A histidine near the end of a target helix stood out at this site, with side chains from two binder helices gathered around its ring. The target was a putative helix-turn-helix domain protein from Actinomycetes, possibly a single domain of it.

Target sequence: MPTPVPDLRALGIEIARLRHERNLSIDRLAEAADVHRKTLIQIEAGRVAARISTLHAIAHALGVPLGELVAPVCARHRKSARTPTPIV

Starting design, a 94-residue minibinder: SEELEELKRRAVEEEREYNLEMLDNVEEIVDELLKEFGDSPEQRELIKEDLKSVFKDIMEELEEFAEKVGMSEEVREMIEEIRERMEKIMKKVQ

Computed backbone of the complex, before any changes:
């Protein structure tokens, strides 16, 4: 990969998954995290790179450590990097 | 003027692309949620609630867009295309 960027779509999917696991609608999570509903929609859709403060508020509202929330941004990248190229 | 009409046409194309890409991403989320939670009627209803909320916001933004640039045939066609895509996504959950 030419540039190591976070996988914002994986992050958004993980936020949606954690939110559903806790039976929270988008509106309910946005309210709990004190973020605008439109901002949360864009974050879950992977359309914006949220500030760390915003991600912290979301993680707090979901009841998970920030590190757990953001772990998926490197999951595909980490898996690819950990698989060694076969040595000839 | 010709310049104003060209600016409006470009704005409509950008709005179309923005919303269709948003809906592609929303559809991916729905697909992933259905994989994990699709067997639960309660979770399917939550997905539907979220989709209704997201679609309402998109439609409100499209109405505001139409007020700014005028309800031309191009704008009407874009809105209908977006509405049809929303219906396709919602059918996955029903």

That histidine, His20, lay on a target surface rich in basic residues, including Arg9, Arg17, Arg19, Arg37, Lys38 and Arg47. All structures and binding effects described here came from computation, not measurement.

## Variant 1: L46H

Leu46, on the binder's second helix, rested against target His20 and the loop of Asn23, Leu24 and Ser25. Its replacement with histidine scored far below the starting design and was dropped. No reliable bound arrangement emerged. A flat, polar ring probably fitted this patch less well than leucine.

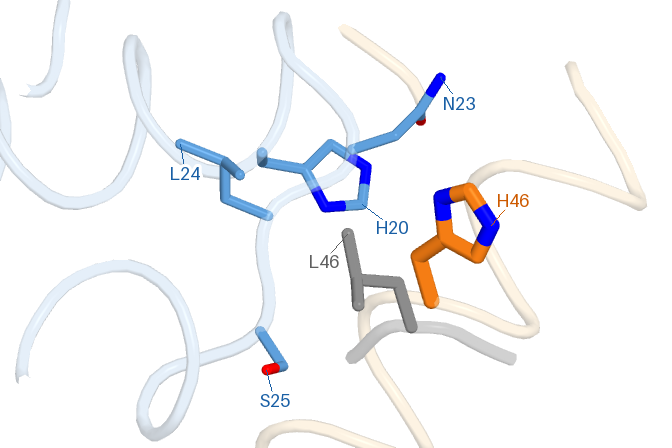
L46H beside target His20, Asn23, Leu24 and Ser25, with the old side chain in gray, the new one in orange and target residues in blue. Dashes in these pictures mark polar contacts in a single prediction; the text goes by what most predictions agree on, which may be fewer bonds.

## Variant 2: F37P

Proline replaced Phe37 of the binder's first helix, which lay across target Arg17, His20 and Glu21. The variant was predicted to bind more weakly than the starting design and was set aside. Pro37 made no consistent contact with the target. Losing the aromatic surface was the likely cost, and proline may also have disturbed the helix.

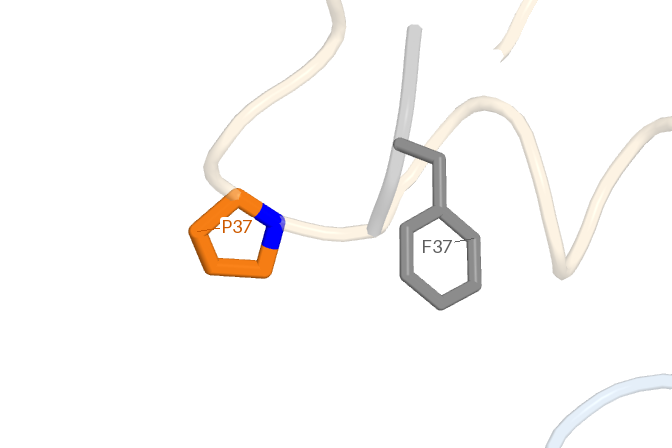
F37P, with the earlier binder superimposed on the new pose and no target residue near enough to draw.

## Variant 3: L33D

Binder Leu33, nestled against target Ala16, Arg17 and His20, became aspartate. This was computed to be strongly unfavorable, and the starting design stayed in place. The complex could not be modelled with confidence. Even with Arg17 nearby, a short carboxylate was presumably a poor substitute for nonpolar packing, since shielding a charge from water is costly.

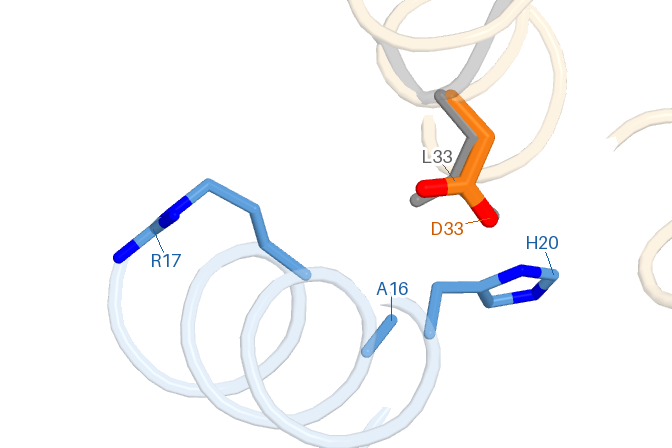
L33D overlaid on the earlier design's pose, near target Ala16, Arg17 and His20.

## Variant 4: I47A

Ile47, on the binder's second helix, leaned on target His20 and was shortened to alanine. The variant scored above the starting design and became the best design so far, so I47A was carried forward. Ala47 only grazed His20. Reduced contact did not itself explain the gain, though removing a bulky branch may have eased crowding, and alanine generally favors a helix.

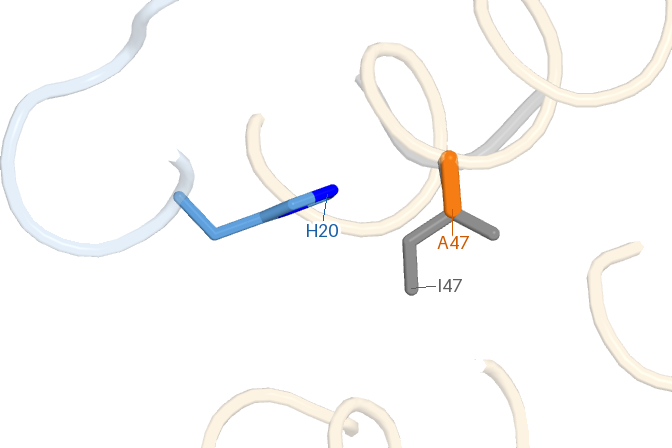
I47A next to target His20.

## Variant 5: F37Y

Tyrosine added a hydroxyl to binder Phe37, the ring covering target Arg17, His20 and Glu21. Relative to the best design so far, the replacement was predicted to be very harmful, and it was not kept. Tyr37 made only glancing contact with those residues. The hydroxyl may have needed room or water that was unavailable where phenylalanine sat.

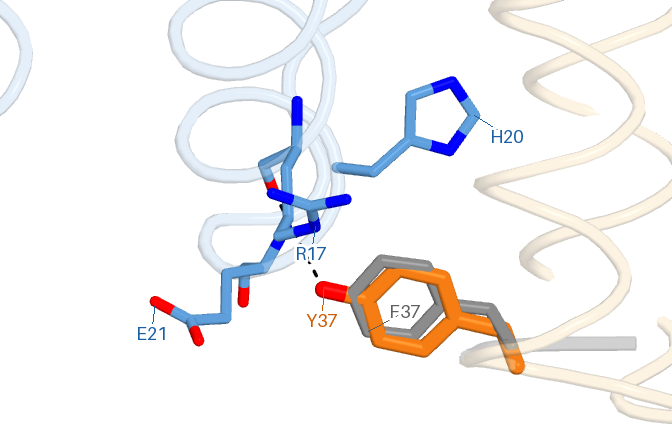
F37Y with target Arg17, His20 and Glu21.

## Variant 6: L46E

Glutamate took the place of binder Leu46, which contacted target His20, Asn23, Leu24 and Ser25. Predicted binding was much weaker than for the I47A design, which was retained. The binder's placement was uncertain. Together with the histidine result, this suggested that the patch preferred an aliphatic partner despite its several polar residues.

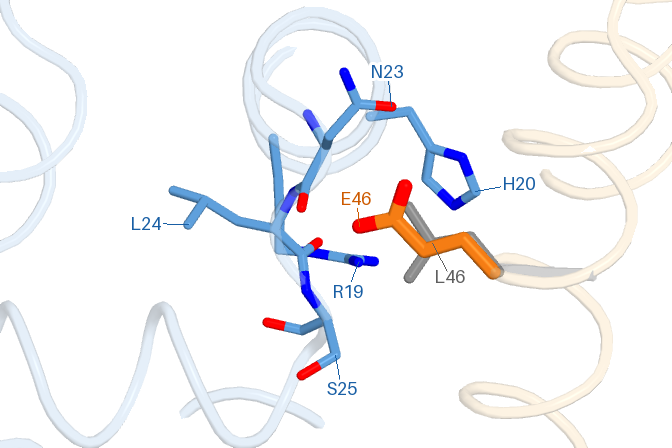
L46E superimposed on the earlier design's pose, among target Arg19, His20, Asn23, Leu24 and Ser25.

## Variant 7: S53E

Ser53, on the binder's second helix, was hydrogen-bonded to target Arg37 before it was changed to glutamate. The variant scored far below the best design so far and was discarded. Glu53 sat close to the negatively charged target Asp27, and binder Asp50 lost its hydrogen bond to the backbone of target Ile26. Charge repulsion probably shifted this stretch of helix, outweighing any attraction to the arginine.

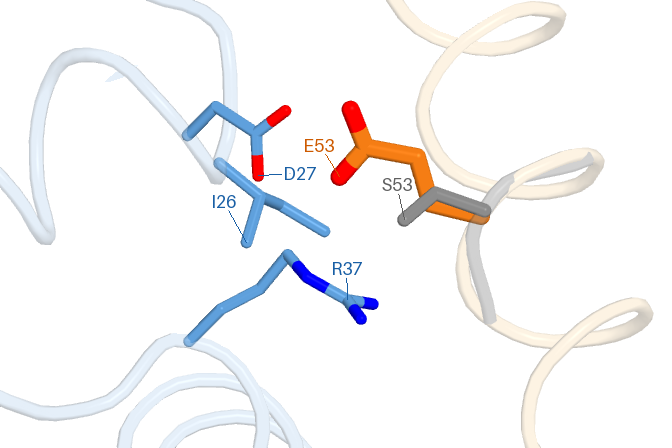
S53E near target Ile26, Asp27 and Arg37.

## Variant 8: D50V

Binder Asp50 formed a salt bridge with target Arg19, made hydrogen bonds to His20 and the Ile26 backbone, and also lay against Ile26. Replacing it with valine was predicted to be severely deleterious, so aspartate stayed. The model gave no dependable pose. Valine's side chain can neither pair with a charge nor form hydrogen bonds, so it likely left these polar target groups unsatisfied.

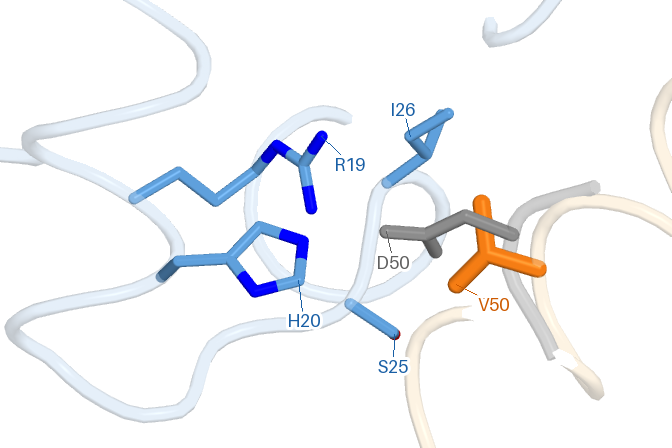
D50V placed on the earlier design's pose, with target Arg19, His20, Ser25 and Ile26.

## Variant 9: Y18F

Phenylalanine replaced Tyr18 on the binder's first helix, which hydrogen-bonded to target Gln42 and lay against Arg47. This scored below the best design so far and was not adopted. Phe18 kept the Arg47 contact but had no hydroxyl to offer Gln42, the simplest explanation for the decline.

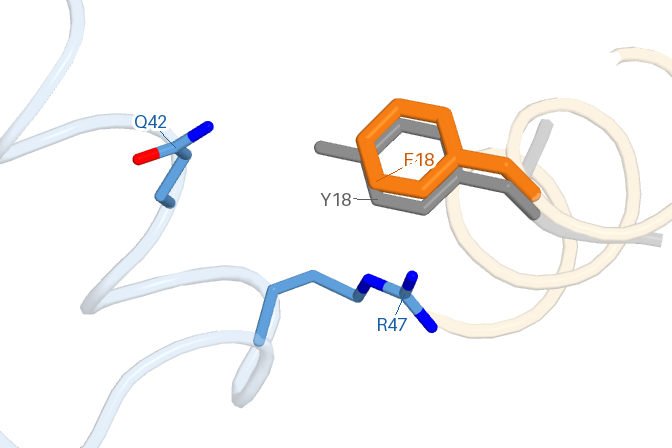
Y18F beside target Gln42 and Arg47.

## Variant 10: E28P

Binder Glu28, which formed a salt bridge with target Arg9 and touched Ile13, was changed to proline. The replacement was computed to be highly unfavorable, leaving the best design so far unchanged. Pro28 scarcely reached Arg9, and neighboring binder Ile29 lost contact with target Glu44. Besides removing a charge pair, proline probably distorted the first helix, because it cannot donate a backbone hydrogen bond.

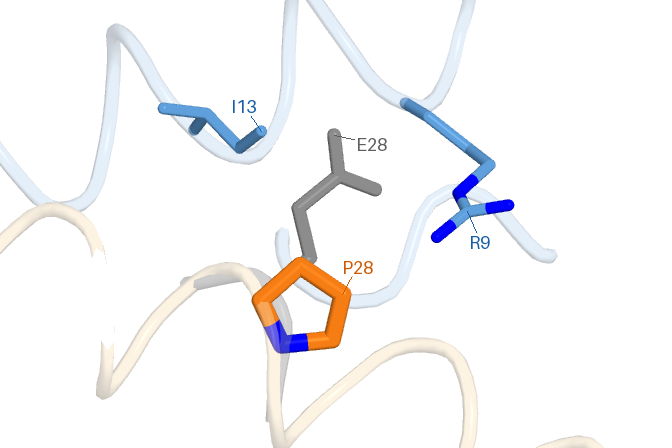
E28P with target Arg9 and Ile13.

## Variant 11: L33Q

In the I47A design, binder Leu33 packed against target His20 alone. With glutamine in its place, the variant was predicted to bind far more weakly and was dropped. No trustworthy complex was obtained. Since glutamine is uncharged, the loss of nonpolar character seemed a better shared explanation for this and the aspartate result than charge alone.

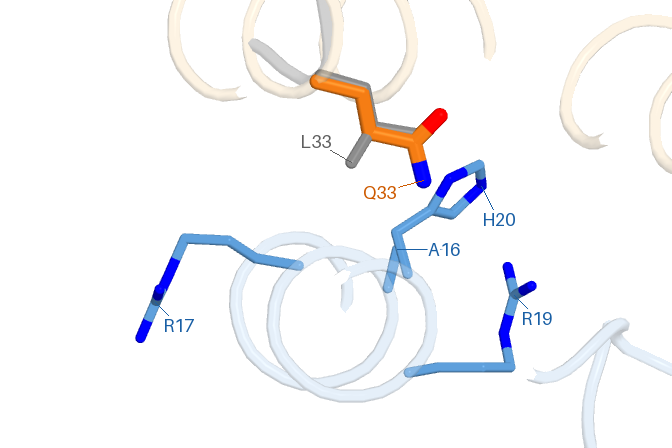
L33Q overlaid on the earlier design's pose, beside target Ala16, Arg17, Arg19 and His20.

## Variant 12: L33S

Serine replaced the same binder leucine at its contact with target His20. The variant scored far below the best design so far, and Leu33 remained. The binding geometry was again unresolved. Charged, neutral and small polar side chains had all fared badly here, pointing to a need for hydrophobic bulk.

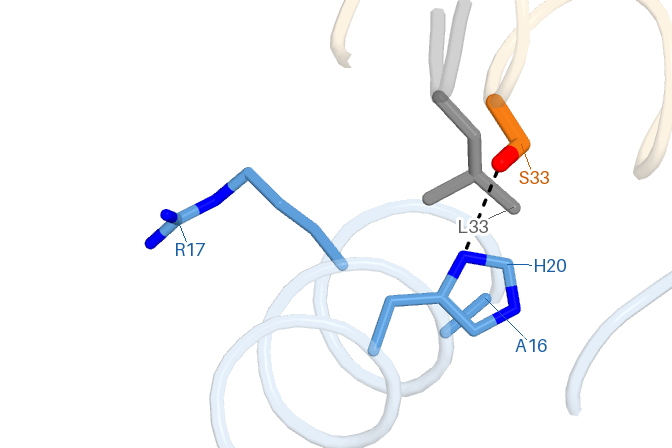
L33S near target Ala16, Arg17 and His20.

## Variant 13: E32W

Glu32, on the binder's first helix, lay against target Ile13 and was exchanged for tryptophan. The predicted effect was very harmful, and the replacement was rejected. Without a credible pose, the cause stayed uncertain. The large indole may not have fitted between the helices, even with a hydrophobic neighbor available.

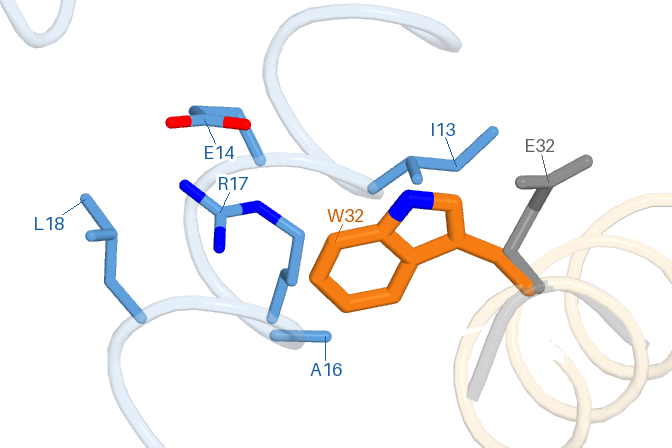
E32W set on the earlier design's pose, with target Ile13, Glu14, Ala16, Arg17 and Leu18.

## Variant 14: V54M

Methionine was substituted for Val54, which touched target Ile41 from the binder's second helix. Binding was computed to be much weaker than for the best design so far, so valine was kept. Met54 still met Ile41, but binder Asp50 lost its hydrogen bond to target His20. The longer side chain may have nudged the helix enough to disturb the polar contacts one turn away.

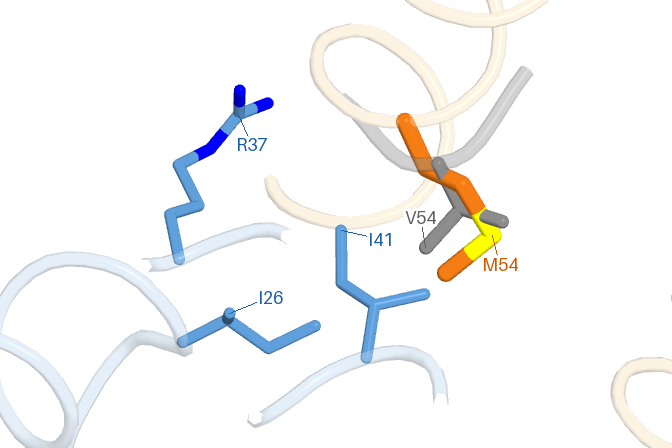
V54M among target Ile26, Arg37 and Ile41.

## Variant 15: E36A

Binder Glu36 ran alongside target Arg17 and formed a salt bridge with it, while also sitting near the like charge of target Glu21. Trimming it to alanine was predicted to be strongly deleterious, and the change was not carried forward. Ala36 had no persistent target contact. The pairing with Arg17 was apparently worth more than any relief from repulsion.

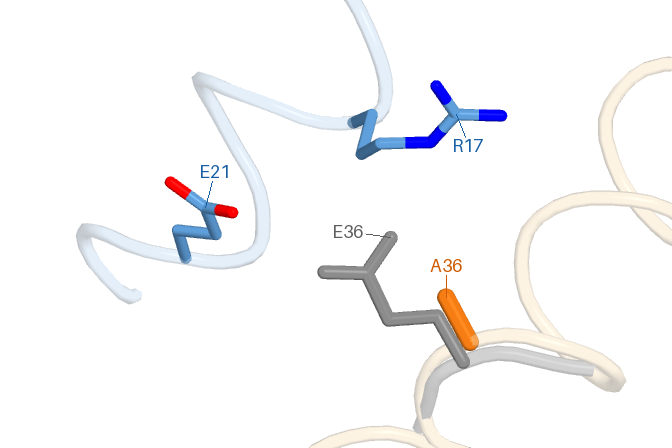
E36A with target Arg17 and Glu21.

## Variant 16: Q43H

Histidine replaced Gln43 of the binder's second helix, which rested on target His20 and hydrogen-bonded to its backbone, its side chain and Asn23. The variant was predicted to bind more tightly than the I47A design and became the best design so far, carrying both replacements.

His43 kept the packing and the backbone hydrogen bond at His20 but gave up the other hydrogen bonds. Binder Leu33 also regained contact with target Ala16. The more rigid ring may have seated the binder better, with fit making up for the lost bonds.

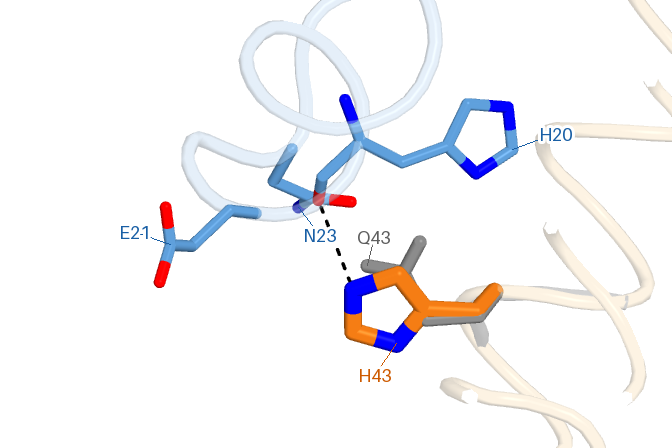
Q43H beside target His20, Glu21 and Asn23.

## Variant 17: M22Y

Met22, on the binder's first helix, contacted target Ala45 and Arg47 and was changed to tyrosine. This scored far below the design with I47A and Q43H and was discarded. Tyr22 kept those contacts and also reached target Ile41, but binder Asp50 lost its hydrogen bond to the backbone of target Ile26. The stiff, bulky ring may have made its extra contact by displacing the binder elsewhere.

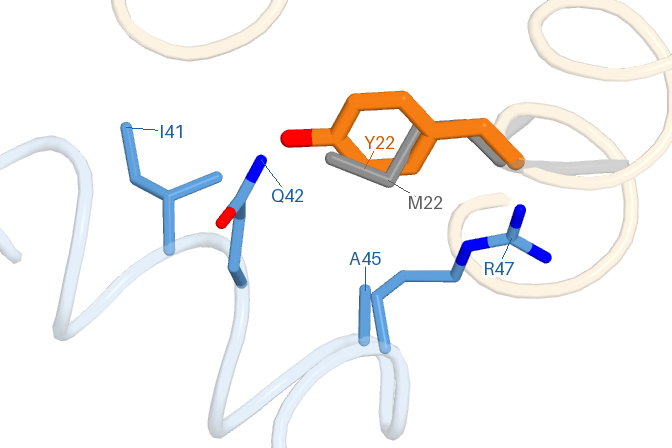
M22Y near target Ile41, Gln42, Ala45 and Arg47.

## Final design

The best design overall combined I47A and Q43H. It scored far above the starting design, and its interface was predicted with confidence.

Final sequence: SEELEELKRRAVEEEREYNLEMLDNVEEIVDELLKEFGDSPEHRELAKEDLKSVFKDIMEELEEFAEKVGMSEEVREMIEEIRERMEKIMKKVQ

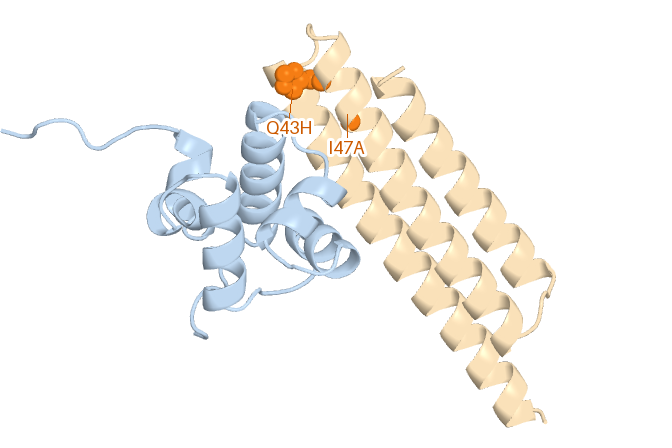
The whole final complex, with the target in pale blue, the binder in pale orange and the side chains changed by I47A and Q43H as orange spheres.

## What the target wanted

The predictions favored a close fit around target His20, with leucine at binder positions 33 and 46, phenylalanine at 37, histidine at 43 and a small alanine at 47. Binder Asp50 appeared to be the polar anchor, linking target Arg19, His20 and the Ile26 backbone. Several low-scoring replacements elsewhere disturbed its hydrogen bonds, and the compact Ser53 and Val54 nearby were preferred to the longer side chains tried.

Farther out, the models favored acidic binder residues facing target arginines, with Glu36 at Arg17 and Glu28 at Arg9, although the latter was tested only against proline. Binder Glu21, Asp57 and Glu61 paired with target Arg47, Arg37 and Lys38, respectively, but were never varied. Binder Met22 and Tyr18 covered target Arg47. Tyrosine was preferred to phenylalanine at 18, though its hydrogen bond to target Gln42 was absent from the final model.

The predictions argued against polar side chains at binder positions 33 and 46, a ring hydroxyl at 37, proline in the first helix, extra bulk at 22, 32 or 54, and a negative charge beside target Asp27.